The target was a DUF2249 domain-containing protein from Devosia.

Target sequence: MCSHCDRSDVVIDVPAIIPRMRHATIFTAFKALPEGEAFVIVNDHDPMPLWHLFNFRYSGEFEWNYELRGPLSWRVRVRRLSPPAVDGAKPDA

Starting nanobody, numbered sequentially along the chain: EVQLVESGGGVVQPGGSLRLSCVASRIISNLGFMAWYRQTPGNQRDWLATIILGDVKQYADSVKGRFTVSRDNAKNTVYLQMNSLRPEDTALYYCRDQARNYWGQGTLVTVSS

Folding the sequences together gives this model.
């Protein structure tokens, strides 16, 4: 049965974003995700370099699930597994 | 505590237009990640549109080409322009500050009788 009948998660169409804004846009979206919520990345090639950045910064805090694996269009659902405690830069305390 | 206030809902005939406004509390110092959703009874809220950072806009397929999101930072306000409205657009419309996870109270849009 469809456990994800709500197809209304935010979609980020990466090719439509000017290159210098792509990472900032995507990480802004991730930092805003509540636990259990997701957004979808749509790209024209495998966003594996972005996965590496997510894994470096948020290891264990996200799921990365391909919904379409090219060759012309790539669709990845990114789900937040943890509370958004990491959306604030940690100040030196 | 009320951080977002939607307005502009009402009754409109099919094919008509409405503009919704979402005024953010001045405590919200930037509107860097704002979204519009709608909800019909018995259903989850559906995402419609997002405006992120400067002016990156994204739309659900169901409203693309008919709805436009925009922002006026001087008025601390986000808008949803809705054109070519249809009976299936009848819903309670919500503004959301995605960065802080604030929701407004919603404004009702009814298309036709």
């Amino acid at each position: 049965m469809c456990s994800h009948c709500d197809r209304s998660d935010v979609v980020i169409d990466v090719p439509a974003i000017i290159p210098r804004m792509r990472h900032a846009t995507i990480f802004t979206a991730f930092k805003a995700l509540p636990e259990g919520e997701a957004f979808v990345i749509v790209n024209d090639h495998d966003p594996m370099p972005l996965w590496h950045l997510f894994n470096f910064r948020y290891s264990g805090e996200f799921e990365w699930n391909y919904e379409l694996r090219g060759p012309l269009s790539w669709r990845v659902r990114v789900r937040r597994l943890s509370p958004p405690a990491v959306d604030g830069a940690k100040p030196d305390a | 505590e009320v951080q977002l206030v939607e307005s502009g809902g009402g009754v409109v005939q099919p094919g008509g237009s409405l503009r919704l406004s979402c005024v953010a509390s001045r405590i919200i110092s930037n509107l860097g990640f704002m979204a519009w959703y709608r909800q019909t009874p018995g259903n989850q809220r559906d995402w419609l549109a997002t405006i992120i950072l400067g002016d990156v806009k994204q739309y659900a397929d169901s409203v693309k080409g008919r709805f436009t999101v925009s922002r006026d930072n001087a008025k601390n306000t986000v808008y949803l322009q809705m054109n070519s409205l249809r009976p299936e657009d009848t819903a309670l419309y919500y503004c959301r500050d995605q960065a802080r996870n604030y929701w407004g109270q919603g404004t009702l849009v009814t298309v036709s009788s």

All structures and effects on binding were predicted computationally rather than measured.

The first mutant carried K57P in CDR2, where K57 had no stable contact with the target. When binding was assessed, the mutant was predicted to bind less strongly than the parent sequence, here the starting nanobody, and was discarded. It could not be placed reliably on the target. Proline restricts the backbone and may have disturbed the neighbouring binder residues V56 and Q58, both of which touched the target.

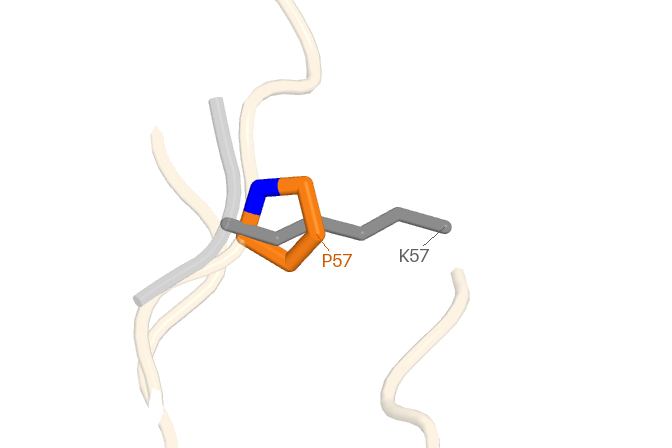
K57P laid onto the parent's pose, with the old side chain gray and the new one orange; target residues, blue in close-ups, are too distant to appear. In every panel, a dashed line is a polar contact in that particular model; the text goes by what most predictions agree on, which may be fewer bonds.

N30S and F33L were combined in CDR1. N30 made no persistent contact, whereas F33 lay against the target's helical residues T28, A29 and A32. Here the pair lowered predicted binding and was not kept. No reliable binding mode emerged. Loss of the aromatic ring may have contributed, although this mutant did not separate the two mutations.

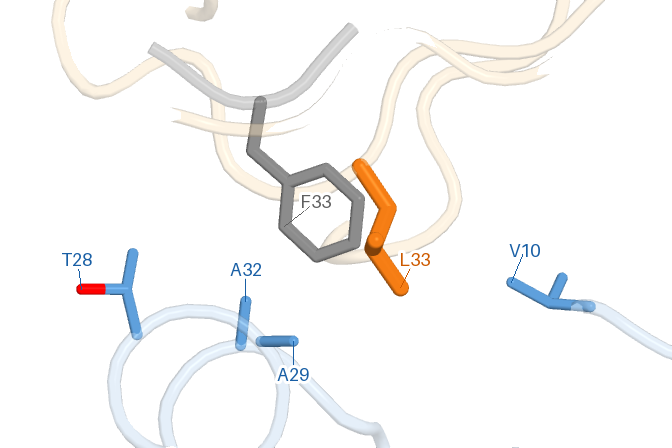
F33L with target residues V10, T28, A29 and A32.

G54L added a side chain at a CDR2 position that had no stable target contact. The computed verdict was an improved binder, and the mutant became the parent sequence. L54 made no lasting contact either, so the contacts did not explain the gain. Replacing a flexible glycine may have steadied the loop bearing the binder's I52, L53 and V56.

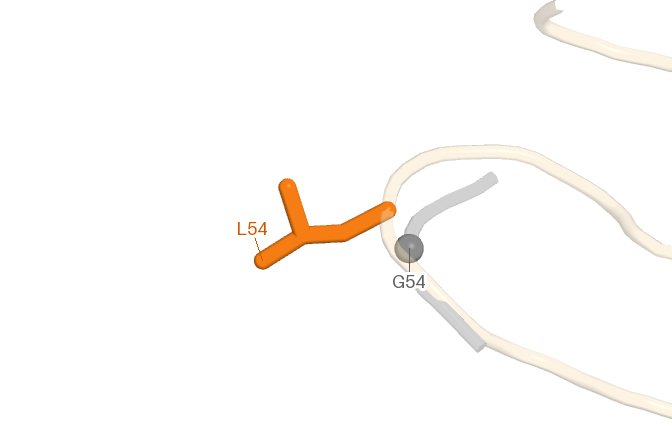
G54L, with no target residue near enough to be drawn.

Q98I and A99E altered CDR3, where Q98 grazed target V10 and A32, and A99 grazed target A32. The pair appeared to improve binding in the model, and both mutations were carried forward. I98 only brushed target A32 and P34, but E99 packed against A32, and the binder's N101 came to rest on P34. A closer fit of the loop may have accounted for the gain, which could not be assigned to either mutation.

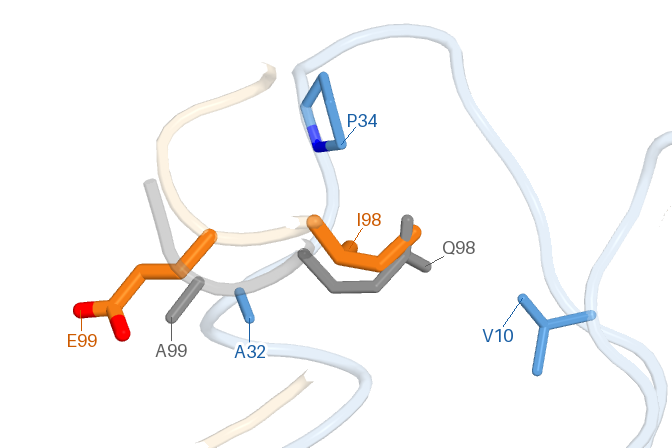
Q98I and A99E with target residues V10, A32 and P34.

Q58L in CDR2 was paired with the reversion I98Q. Q58 had contacted target I12, D13 and I17 and hydrogen-bonded to the D13 backbone, while I98 lightly touched target A32 and P34. The predicted affinity exceeded that of the parent sequence, which this mutant replaced. L58 packed against target I12 and I17 without the hydrogen bond, Q98 again grazed target V10 and A32, and the packing by binder E99 and N101 was lost. Leucine plausibly suited the two nonpolar isoleucines, though its effect was not isolated. The parent sequence now carried G54L, Q58L and A99E.

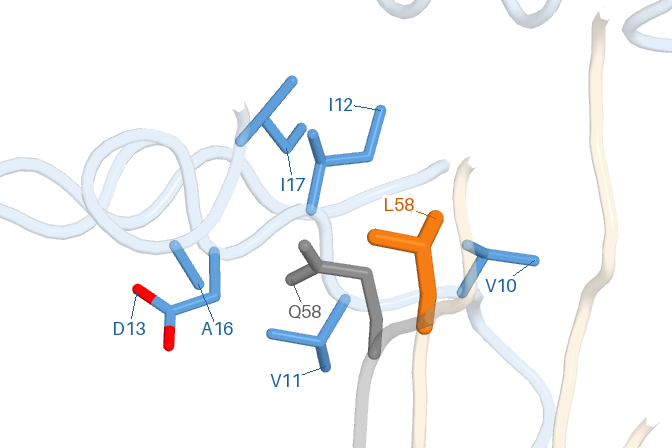
Q58L with nearby target residues, including I12, D13 and I17.

R96F replaced the CDR3 arginine that formed a salt bridge with target E37. Taken alone, this mutation was expected to make binding far weaker than that of the parent sequence, and it was dropped. The model found no dependable placement for the mutant. Phenylalanine cannot pair with a carboxylate, so loss of the salt bridge was a likely cause.

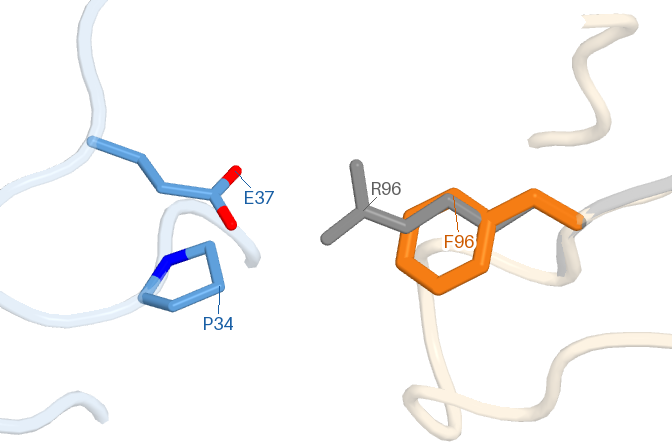
R96F laid onto the parent's pose, with target residues P34 and E37.

R96H and Y102Q changed the same salt-bridging arginine and a CDR3 tyrosine with no stable target contact. On assessment, the mutant was predicted to bind far less strongly than the parent sequence, which was retained. H96 hydrogen-bonded to target R7 instead of pairing with E37, and Q102 made no lasting contact. In the binder framework, Y37 and Q44 gained contacts with target R7, and Q44 also with S8. However, binder D46 lost its packing and salt bridge with R7, and binder W47 lost its backbone hydrogen bond to that residue. The new contacts apparently did not make up for the lost polar pairings.

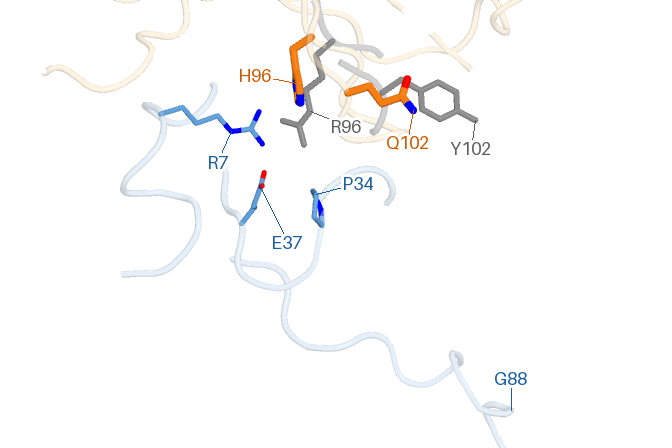
R96H and Y102Q with target residues R7, P34, E37 and G88.

V56F was combined with Y102G. V56 in CDR2 lay against target I17 and M21, whereas Y102 had no regular partner on the target. Here the mutations sharply lowered predicted binding, and neither was kept. F56 contacted I17 but not M21. Binder I52 also lost target A29, binder L58 lost I17, and framework K64 lost its salt bridge with target D13. The ring may have been too bulky for CDR2 to seat properly, although a glycine at 102 could also have loosened CDR3.

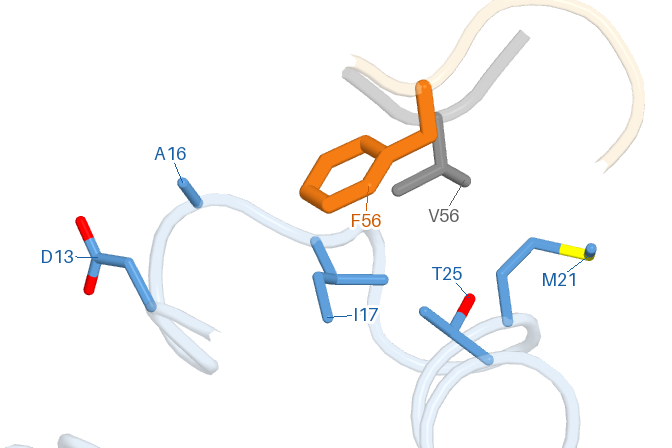
V56F with target residues D13, A16, I17, M21 and T25.

L53F and E99W introduced aromatic residues into CDR2 and CDR3. L53 had covered target M21, A24, T25 and T28, and E99 sat near the like-charged target D87. The computed verdict was a greatly impaired binder, so the parent sequence stood. F53 kept the leucine's contacts except T25, while W99 reached target T28, A32, A89 and P91. Added packing and removal of a possible repulsion thus did not ensure a gain, and the contacts did not readily explain so large a loss.

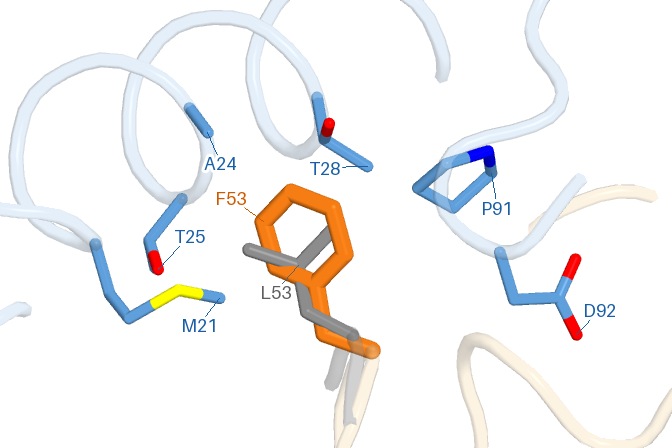
L53F with target residues M21, A24, T25, T28, P91 and D92.

L53Q and V56T placed polar side chains in CDR2, where L53 touched target M21, A24, T25 and T28, and V56 touched target I17 and M21. The pair appeared to impair modelled binding and was set aside. Q53 hydrogen-bonded to target T28 and the A24 backbone but no longer reached T25, and T56 retained only I17. On this largely nonpolar patch, the new hydrogen bonds may not have repaid the cost of stripping water from polar groups.

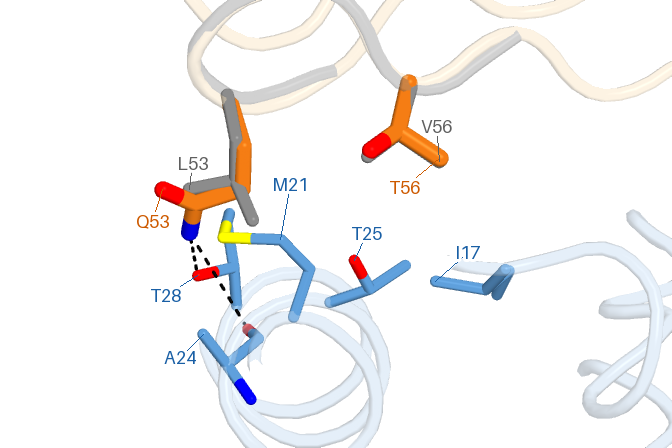
L53Q and V56T with target residues I17, M21, A24, T25 and T28.

R96H was then made by itself, again changing the partner of target E37. Its predicted affinity trailed far behind that of the parent sequence, and it was not adopted. No trustworthy bound arrangement was obtained. The histidine was therefore sufficient for a large loss without Y102Q, probably because it is shorter than arginine and mostly uncharged at neutral pH.

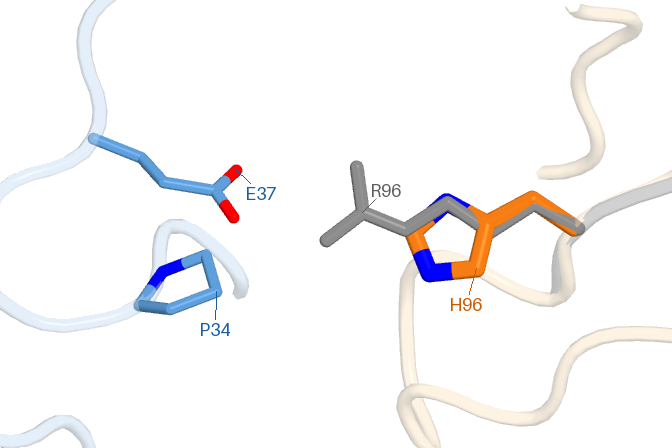
R96H laid onto the parent's pose, with target residues P34 and E37.

F33V was paired with Y102M. In the parent sequence, F33 rested on target A29 and A32, and Y102 had no stable contact. Taken together, the mutations were expected to give much looser binding, and both were discarded. The binder shifted on the target: V33 only skimmed target V11, binder V56 gained target T25, and M102 made no lasting contact. Valine may have been too small to hold the ring's place against the helix.

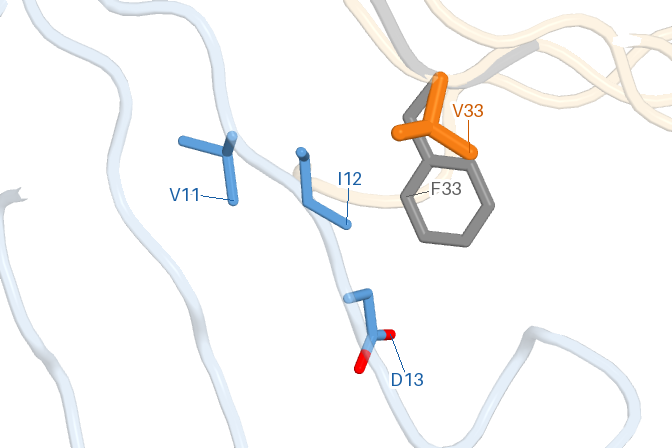
F33V with the old binder laid onto the new pose, showing target residues V11, I12 and D13.

F33Y and L53Y changed two residues facing the target helix, F33 at target A29 and A32, and L53 at target M21, A24, T25 and T28. When assessed, the mutant was computed to bind less strongly than the parent sequence and was not kept. Y33 preserved the alanine contacts, whereas Y53 lost T25 and T28, and binder L54 gained M21. This suggested a poorer fit at position 53, though a cost from the added hydroxyl at 33 could not be excluded.

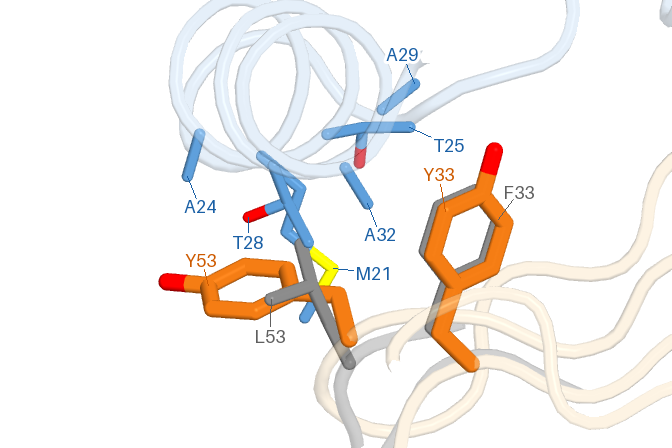
L53Y and F33Y with target residues M21, A24, T25, T28, A29 and A32.

L53G removed the side chain that lay across target M21, A24, T25 and T28. Here the mutation lowered predicted binding, leaving the parent sequence in place. G53 had no persistent target contact. As a single change, it supported the view that leucine's packing along the helix contributed to the interface, although added loop flexibility may also have mattered.

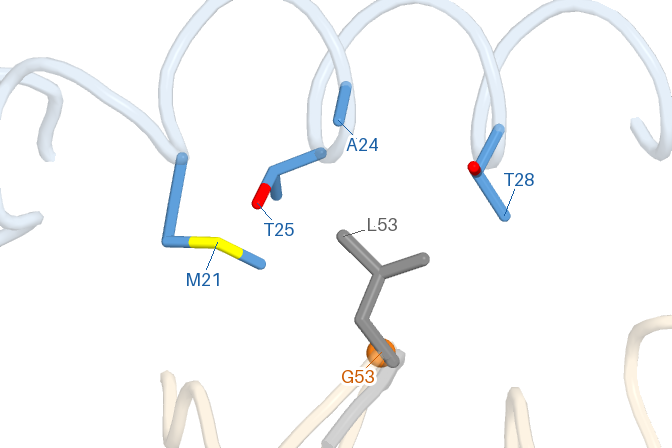
L53G with target residues M21, A24, T25 and T28.

F33L and R96Y altered both the ring that lay on target A29 and A32 and the arginine paired with target E37. The predicted verdict was a severely impaired binder, and the mutant was dropped. Its position on the target was too uncertain to assign contacts. Tyrosine, like the other replacements at 96, presumably could not supply the charge pairing, but the share of each mutation was unresolved.

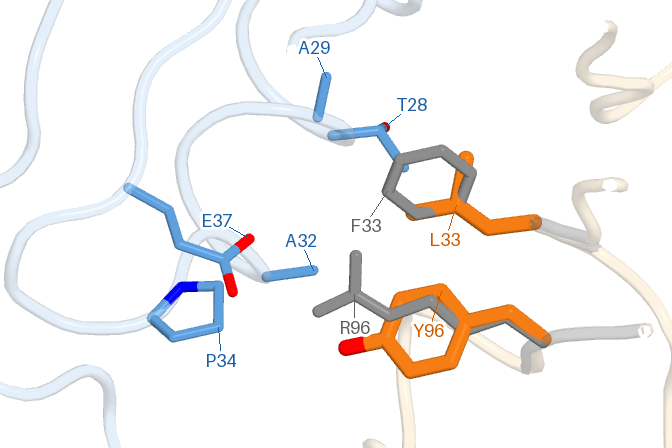
F33L and R96Y laid onto the parent's pose, with target residues T28, A29, A32, P34 and E37.

F33L was also made alone, at the CDR1 contact with target A29 and A32. It appeared to impair binding greatly in the model and was not retained. L33 packed against target T28 instead of the two alanines, while binder Q98 settled against target A32. Hydrophobicity alone seemed insufficient, perhaps because a flat ring covered the small alanine side chains better than a branched one could.

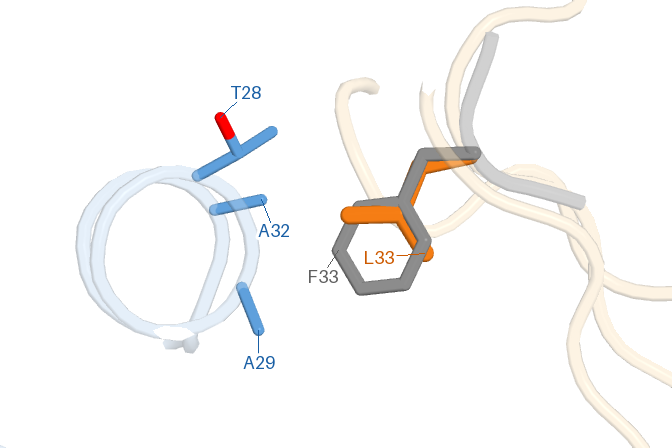
F33L with target residues T28, A29 and A32.

The best design overall was the fifth mutant, which differed from the starting nanobody by G54L, Q58L and A99E. It was predicted to bind far better than the start, and its interface was modelled with confidence.

Final sequence: EVQLVESGGGVVQPGGSLRLSCVASRIISNLGFMAWYRQTPGNQRDWLATIILLDVKLYADSVKGRFTVSRDNAKNTVYLQMNSLRPEDTALYYCRDQERNYWGQGTLVTVSS

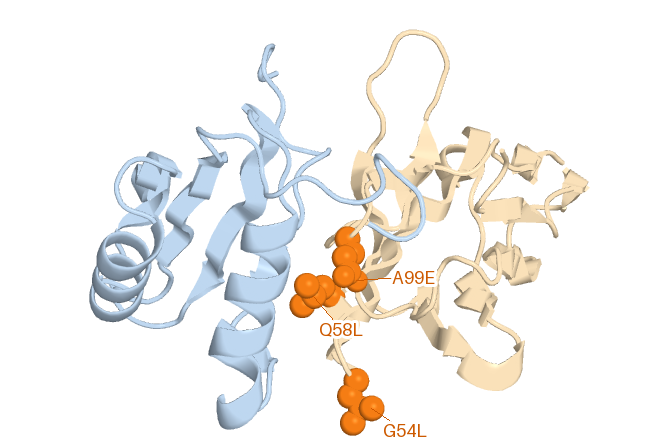
The whole final complex, with the target pale blue, the binder pale orange and the side chains that differ from the start as orange spheres.

The predictions favoured a binder that combined closely fitted nonpolar side chains with specific charge pairs. The clearest preferences were arginine at 96, opposite target E37, and phenylalanine at 33, over target A29 and A32. In CDR2, they favoured moderately sized aliphatic residues: L53 along the target helix from M21 to T28 and, on the evidence of combined mutations only, V56 at target I17 and M21 and L58 at target I12 and I17. Leucine was preferred to glycine at 54 despite making no stable contact, whereas the value of E99, near target D87, was never isolated. The modelled interface also included binder residues that were never mutated: I52 on target T28 and A29, W47 along target R7 to V11, and D46 and K64 in salt bridges with target R7 and D13, respectively.

The predictions disfavoured giving up the charge at 96 or the ring at 33, as well as proline at 57 and glycine at 53. Mutants that included aromatic or polar replacements at 53 or 56 also fared worse, even when they formed new contacts or hydrogen bonds.